Editing an antibody against a bacterial plasmid stabilization protein

The target is a bacterial plasmid stabilization protein, or possibly one domain of it: MKKVIFLPQAEQEMNQAAIFYDKHRQGLGREFLSMIKKGTDAISINPISYPIQRNGIRRILVGRFPYGIMYCDEEEQIVVIAVMHLHRAPDYWIHRVSEQASEYR

The starting antibody Fv has a heavy chain (HC) and a light chain (LC), each numbered sequentially: VH: EVQLVESGGGLVQPGGSLRLSCAASEFSVDDYMMSWVRQAPGKGLEWVSVIDPADEISYADSVKGRFTISRDNSKNTLYLQMNSLRAEDTGVYYCARMERMAFDYWGQGTLVTVSS VL: DIQMTQSPSSLSASVGDRVTITCQASQDIISNLNWYQQKPGKAPKLLIFDANNLGTGVPSRFSASGSGTDFTFTISSLQPEDIATYYCHQTGSLPYTFGQGTRLEIK

Structure prediction before any mutation:
């Protein structure tokens, strides 16, 4: 199982979504985070199972919520690039990938 | 065994109203994205409306202002209030649950006929 | 709105044939595409979600691929019970839209 880490922007997106759901209904944010945990556990076990989106970045869907986990499968770790609401622009996270890709040519 | 059972369809004149119900079992309607999808006789599928666990709602342009999606969590039931009905609203109306952005369970459908 | 165009509109094939249906989106939807089977008088049934994932209990003869705007659905060896209309469905943007359907018949 590979270690899963979150970029700061992805962690912020996850936390903001959980707060949004709790504000609507007590405990709904915890349910959202549980689905995120299930998603990250699944990609840690088999990171190549999920469709490539763009620039080699893959996505796993977050159960019953309209969210996806955008991630990069690296040699030693999995990096979560975004926790993305699916009705936002599909490529707003692409700049987050550029910094890591520039270290390898 | 997840089940969705629609009811409330029938024959109505143009300009009339109907309220469709969808009773769910084995899951809570307030925990999932829920949709109405319709199918005109002999035609394809058309998405009508969705409500998500945060009560965010969207409608197809063809029904905005005339149809209202809602749910009653105490009865575990999804509703579609249809007002100002038109002939082009005729069809079978399906209740559907969404998971992983796909309709994983569908009801049997209820027929709405709008005819003078 | 994103328009979904299926090809062909109808086809006939023999038991055991490989059947291919395509679906084209008017805009990039990445992998946000599903496939449903609908038999006459019945509700649709989910076969494939998120472009290429098999739904629970769906036979392995069904498969799908694609991303962006071009998607393919395949039945590797057609069975008599596969007579149905098949629909693609995009969820990349609201309003969600379906292809016009492909009617599959057995020769």
């Amino acid at each position: 199982m590979k270690k899963v880490i979150f970029l700061p922007q992805a962690e912020q997106e996850m936390n903001q979504a959980a707060i949004f759901y709790d504000k609507h209904r007590q405990g709904l944010g915890r349910e959202f985070l549980s689905m995120i945990k299930k998603g990250t556990d699944a990609i840690s076990i088999n990171p190549i199972s999920y469709p490539i989106q763009r620039n080699g970045i893959r996505r796993i869907l977050v159960g019953r919520f309209p969210y996806g986990i955008m991630y990069c499968d690296e040699e030693e770790q999995i990096v979560v690039i975004a926790v993305m609401h699916l009705h936002r622009a599909p490529d707003y996270w692409i700049h987050r990938v550029s910094e890591q890709a520039s270290e390898y040519r | 065994e997840v089940q969705l059972v629609e009811s409330g369809g029938g024959l109505v004149q143009p300009g009339g109203s109907l309220r469709l119900s969808c009773a769910a079992s084995e899951f809570s309607v307030d925990d999932y994205m829920m949709s109405w999808v319709r199918q005109a006789p002999g035609k394809g599928l058309e998405w009508v409306s969705v409500i998500d666990p945060a009560d965010e709602i969207s409608y197809a342009d063809s029904v905005k202002g005339r149809f209202t999606i809602s749910r009653d969590n105490s009865k575990n039931t999804l509703y579609l209030q249809m007002n100002s009905l038109r002939a082009e609203d005729t069809g079978v109306y399906y209740c559907a649950r969404m998971e992983r952005m796909a309709f994983d369970y569908w009801g049997q459908g209820t027929l709405v006929t709008v005819s003078s | 709105d994103i328009q979904m165009t299926q090809s062909p509109s109808s086809l006939s094939a023999s038991v055991g044939d490989r059947v291919t249906i395509t679906c084209q989106a008017s805009q990039d939807i990445i992998s946000n595409l599903n496939w449903y089977q609908q038999k006459p008088g019945k509700a649709p049934k989910l076969l494939i979600f998120d472009a290429n994932n098999l739904g629970t209990g769906v036979p392995s003869r069904f498969s799908a691929s694609g991303s962006g705007t071009d998607f393919t659905f395949t039945i590797s060896s057609l069975q008599p019970e596969d007579i149905a209309t098949y629909y693609c469905h995009q969820t990349g943007s609201l309003p969600y839209t379906f292809g016009q359907g492909t009617r599959l018949e057995i020769k």

All structures and outcomes here come from computation rather than measurement.

Round 1 tries LC Asn53Gln in CDR-L2, where the asparagine only grazes the target's Pro51. The edit is predicted to be helpful. Glutamine hydrogen-bonds to the backbone of target Ser49, probably because its extra methylene brings the amide within reach. Elsewhere, HC Asp31 gains a salt bridge to target Arg64. This becomes the best design so far.

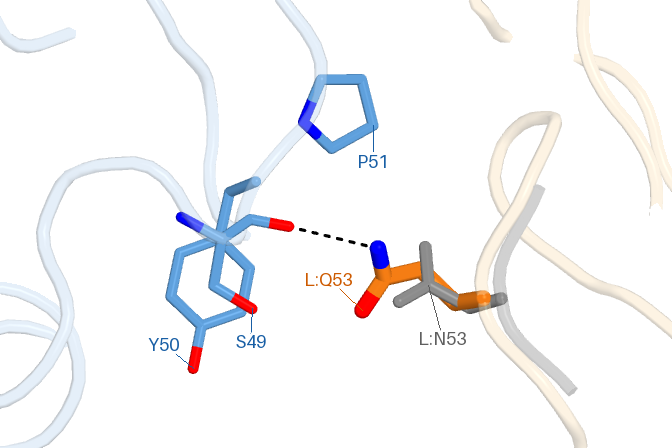
LC Asn53Gln beside target Ser49, Tyr50 and Pro51, with the old side chain in gray, the new one in orange and the target's residues in blue. Throughout, dashed lines are the polar contacts of just the one model drawn; the discussion ignores those that don't recur across predictions.

Round 2 combines HC Tyr32Lys/LC Gln53Ser. The tyrosine, in CDR-H1, rests against target Arg64, and the glutamine bonds to the Ser49 backbone. The pair is predicted to be very harmful and is dropped. Lysine hardly reaches Arg64, and serine keeps no steady contact. Repulsion between two positive side chains and the lost hydrogen bond could both contribute.

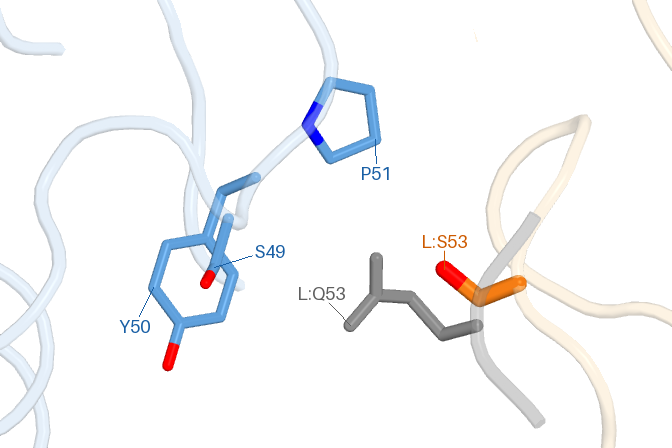
LC Gln53Ser with target Ser49, Tyr50 and Pro51.

Round 3 tests LC Asp50Arg. This CDR-L2 aspartate forms a salt bridge with target Arg59 and lies against Pro51 and Leu61. The prediction is strongly harmful, and the edit is discarded. The new side chain cannot be placed with confidence, so its contacts are unknown. Reversing the charge probably turns attraction to Arg59 into repulsion.

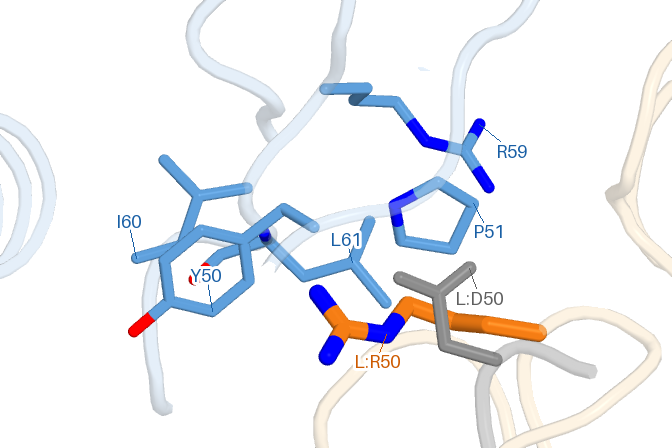
LC Asp50Arg with target Tyr50, Pro51, Arg59, Ile60 and Leu61.

Round 4 makes HC Glu99Asp in CDR-H3, where glutamate sits against target Gly63. The change is predicted to be harmless but no improvement, so glutamate stays. Aspartate trades the Gly63 contact for a hydrogen bond to the backbone of target Arg64. Either acid seems to suit this position.

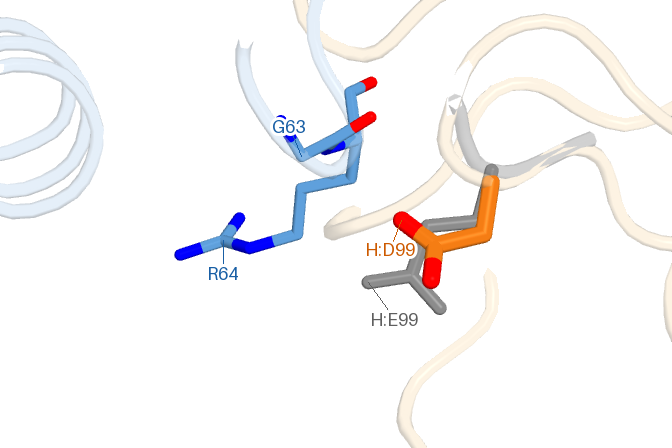
HC Glu99Asp with target Gly63 and Arg64.

Round 5 pairs HC Tyr32Leu/LC Tyr96Val. The HC tyrosine lies against target Arg64, while the LC tyrosine, in CDR-L3, hydrogen-bonds to target His87. Together the edits are predicted to be very harmful, and neither is kept. Leucine still touches Arg64, but valine has no lasting contact with the target. Losing the His87 bond is a plausible cause, although two aromatic rings disappear at once and either could matter.

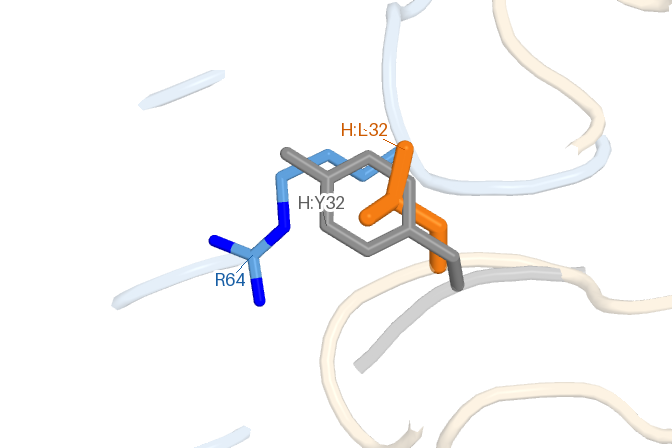
HC Tyr32Leu with target Arg64.

Round 6 tries LC Gln53Glu, replacing the amide that bonds to the backbone of target Ser49. This is predicted to be harmful, so glutamine remains. Glutamate loses the bond and only brushes target Tyr50 and Pro51. The two side chains have nearly the same shape, but a carboxylate cannot donate a hydrogen bond to a backbone carbonyl, which likely explains the difference.

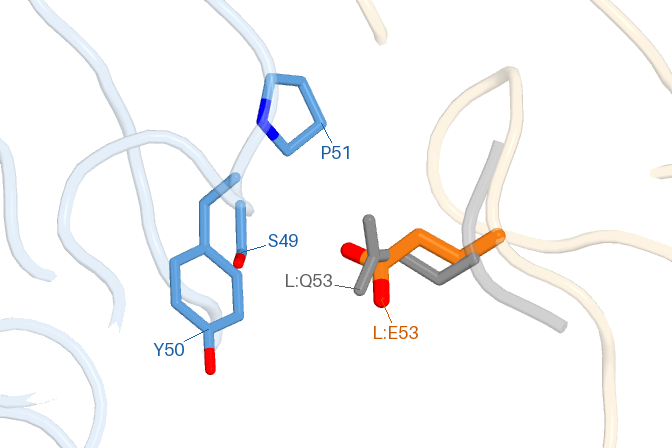
LC Gln53Glu with target Ser49, Tyr50 and Pro51.

Round 7 tests HC Met101Tyr. The CDR-H3 methionine nestles against a hydrophobic patch formed by target Leu61, Pro66 and Leu86. The edit is predicted to be severely harmful and is set aside. Tyrosine keeps Pro66 and Leu86 and adds a hydrogen bond to target His87, but it loses Leu61, and LC Leu94 loses its hold on His87. The rigid ring may be too bulky here, at a cost that one new hydrogen bond cannot repay.

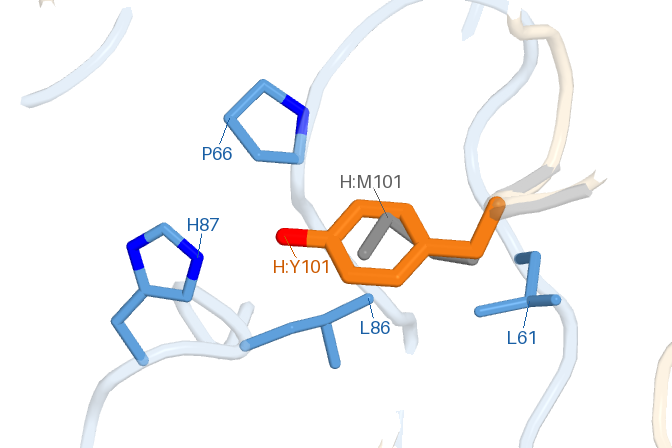
HC Met101Tyr with target Leu61, Pro66, Leu86 and His87.

Round 8 makes HC Arg100Asn, also in CDR-H3. The arginine lies against target Leu61 and Gly63, and its backbone hydrogen-bonds to that of Gly63. The swap is predicted to be helpful and gives a new best design so far. Asparagine retains the Leu61 contact and the backbone bond, and its side chain adds a second bond to the Gly63 backbone. Removing a positive charge near target Arg59 and Arg64 may also help.

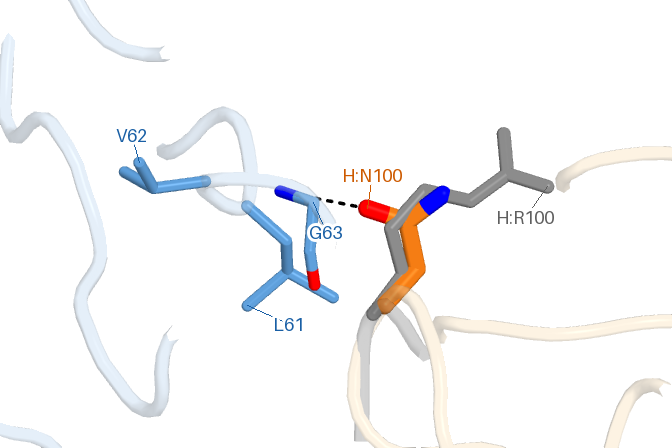
HC Arg100Asn with target Leu61, Val62 and Gly63.

Round 9 tries HC Met101Ile at the patch where methionine touches target Leu61, Pro66 and Leu86. The predicted effect is neutral, and methionine is retained. Isoleucine contacts Pro66 and Leu86 but not Leu61. Since tyrosine lost the same contact and fared much worse, its trouble probably lay in its size or polar tip.

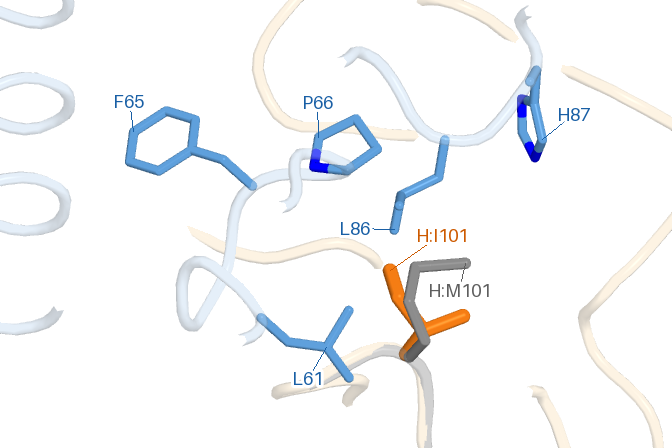
HC Met101Ile with target Leu61, Phe65, Pro66, Leu86 and His87.

Round 10 combines HC Asp55Asn/LC Gln53Lys. The CDR-H2 aspartate touches and hydrogen-bonds to target His24, while the glutamine bonds to the Ser49 backbone and rests on Tyr50. The combination is predicted to be harmful and is not carried forward. Lysine preserves both of glutamine's contacts and adds another bond to Ser49, whereas asparagine makes no stable contact. HC Asp31 also loses its salt bridge to target Arg64. Losing His24 may be the main cost, but an added positive charge facing a basic surface could share the blame.

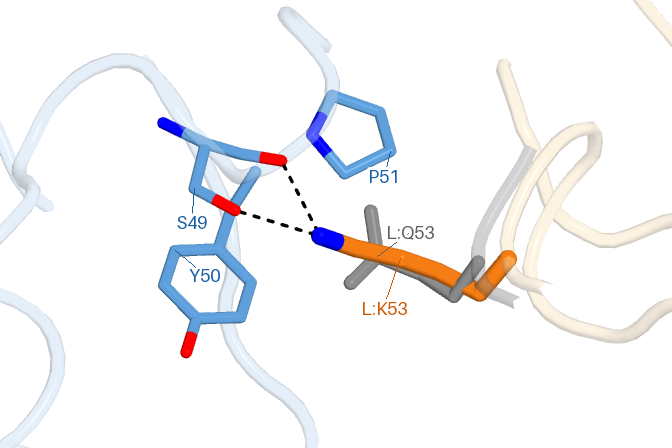
LC Gln53Lys with target Ser49, Tyr50 and Pro51.

Round 11 tests LC Asp28Tyr in CDR-L1, where aspartate forms a salt bridge with target Arg54. The edit comes out as harmful in the prediction, so aspartate stays. Tyrosine hydrogen-bonds to Arg54 and lies against both it and target Pro90, while the salt bridge from HC Asp31 to Arg64 disappears. More contact apparently does not make up for lost charge pairing.

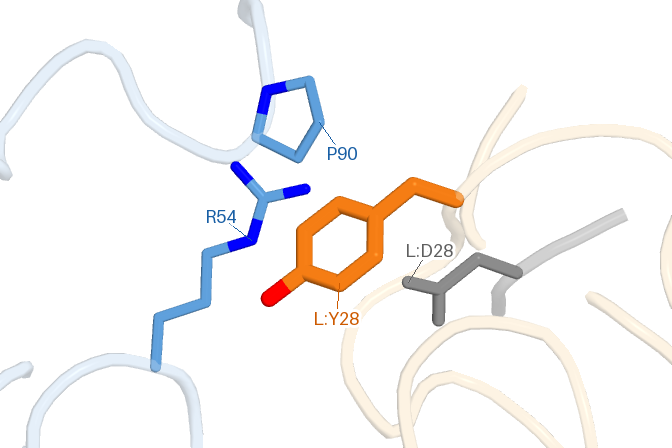
LC Asp28Tyr with target Arg54 and Pro90.

Round 12 pairs HC Tyr32Trp/LC Leu94Phe. The tyrosine rests on target Arg64, and the CDR-L3 leucine now scarcely touches target His87. The pair is predicted to be helpful, and both edits enter the best design so far. Tryptophan maintains the Arg64 contact, and phenylalanine settles against His87. Broad aromatic faces generally pack well against arginine and histidine, so either edit could be responsible.

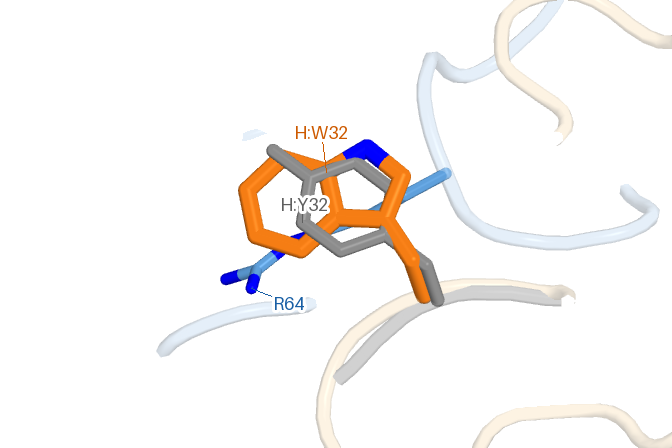
HC Tyr32Trp with target Arg64.

Round 13 makes HC Trp32Tyr/LC Ser31Thr. The tryptophan lies on target Arg64, while the CDR-L1 serine touches target Pro51 and hydrogen-bonds to target Gln53 and Arg59. These edits are predicted to be harmless, with no gain, and are left out. Both new residues reproduce the old contacts, threonine presumably because it keeps the hydroxyl group.

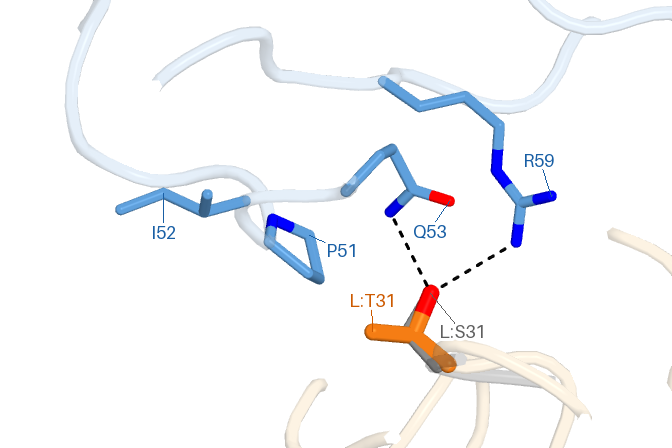
LC Ser31Thr with target Pro51, Ile52, Gln53 and Arg59.

Round 14 tries HC Trp32Tyr/LC Tyr96Trp, replacing rings that lie against target Arg64 and His87, respectively. The predicted result is again neutral, and neither edit is adopted. Tyrosine holds the Arg64 contact, while the new LC tryptophan only skims His87. Restoring HC Tyr32 has now cost little twice, which hints that LC Phe94 supplied much of the gain in round 12, although no variant isolates it.

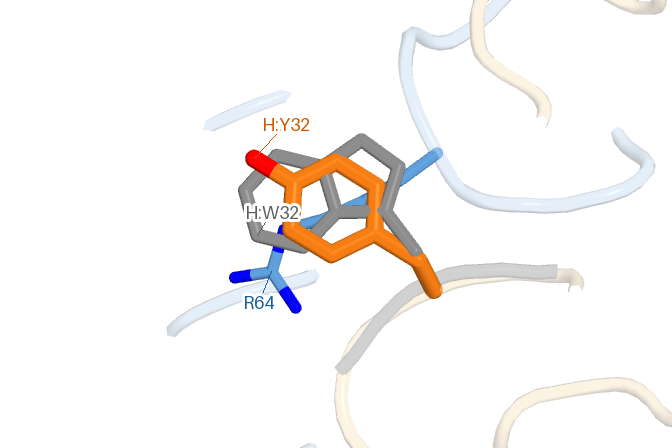
HC Trp32Tyr with target Arg64.

Round 15 combines HC Pro53Ile/LC Ser31Thr. The CDR-H2 proline touches target Phe65, and the serine contacts target Pro51, Gln53 and Arg59. The changes are predicted to be harmless without being helpful, so they are not kept. Threonine again matches serine. Isoleucine keeps Phe65, reaches target Leu28 and Arg64, and makes a backbone hydrogen bond to His24. The contacts do not explain why this brings no gain.

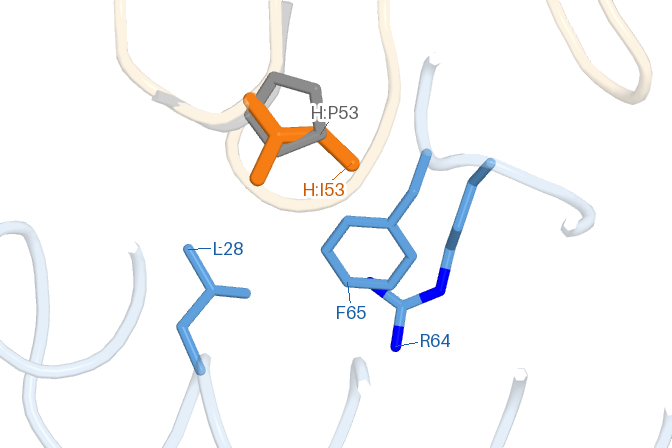
HC Pro53Ile with target Leu28, Arg64 and Phe65.

Round 16 tests HC Asp30Glu in CDR-H1, where the aspartate's backbone hydrogen-bonds to target Arg25. The edit is predicted to be neutral, and aspartate remains. Glutamate replaces that bond with packing and a salt bridge to Arg25. Neighboring HC Asp31 already pairs with this arginine, so a second charged partner may add little.

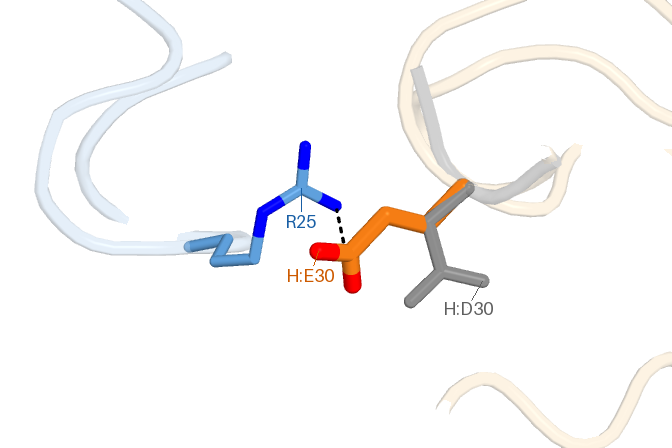
HC Asp30Glu with target Arg25.

The best design overall is the one from round 12, carrying HC Tyr32Trp/HC Arg100Asn/LC Asn53Gln/LC Leu94Phe. It is predicted to be far better than the start, and its interface is modelled with confidence.

Its sequence is: VH: EVQLVESGGGLVQPGGSLRLSCAASEFSVDDWMMSWVRQAPGKGLEWVSVIDPADEISYADSVKGRFTISRDNSKNTLYLQMNSLRAEDTGVYYCARMENMAFDYWGQGTLVTVSS VL: DIQMTQSPSSLSASVGDRVTITCQASQDIISNLNWYQQKPGKAPKLLIFDANQLGTGVPSRFSASGSGTDFTFTISSLQPEDIATYYCHQTGSFPYTFGQGTRLEIK

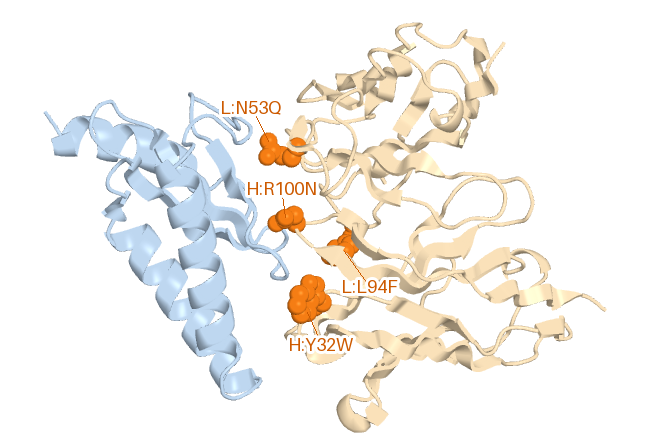
The final complex, with the target in pale blue, the binder in pale orange and the side chains that differ from the start as orange spheres.

The predictions favor a binder that meets this target's arginines with acids. LC Asp50 pairs with target Arg59 and LC Asp28 with Arg54, and replacing either is unfavorable. HC Asp31 pairs with target Arg25 and Arg64, and HC Glu56 with Arg88, though neither is edited here. Exposed target backbone favors amides of the right length, with LC Gln53 reaching Ser49 and HC Asn100 reaching Gly63. A small hydroxyl side chain at LC position 31 suits target Gln53 and Arg59, and HC Asp55 appears worth keeping for His24.

For packing, the predictions favor methionine or isoleucine at HC position 101 against target Pro66 and Leu86, tyrosine or tryptophan at HC position 32 against Arg64, and probably aromatic rings at LC positions 94 and 96 beside His87. They argue against positive charges facing the target's arginines, an acid at LC position 53, tyrosine at HC position 101, and giving up a salt bridge for more surface contact.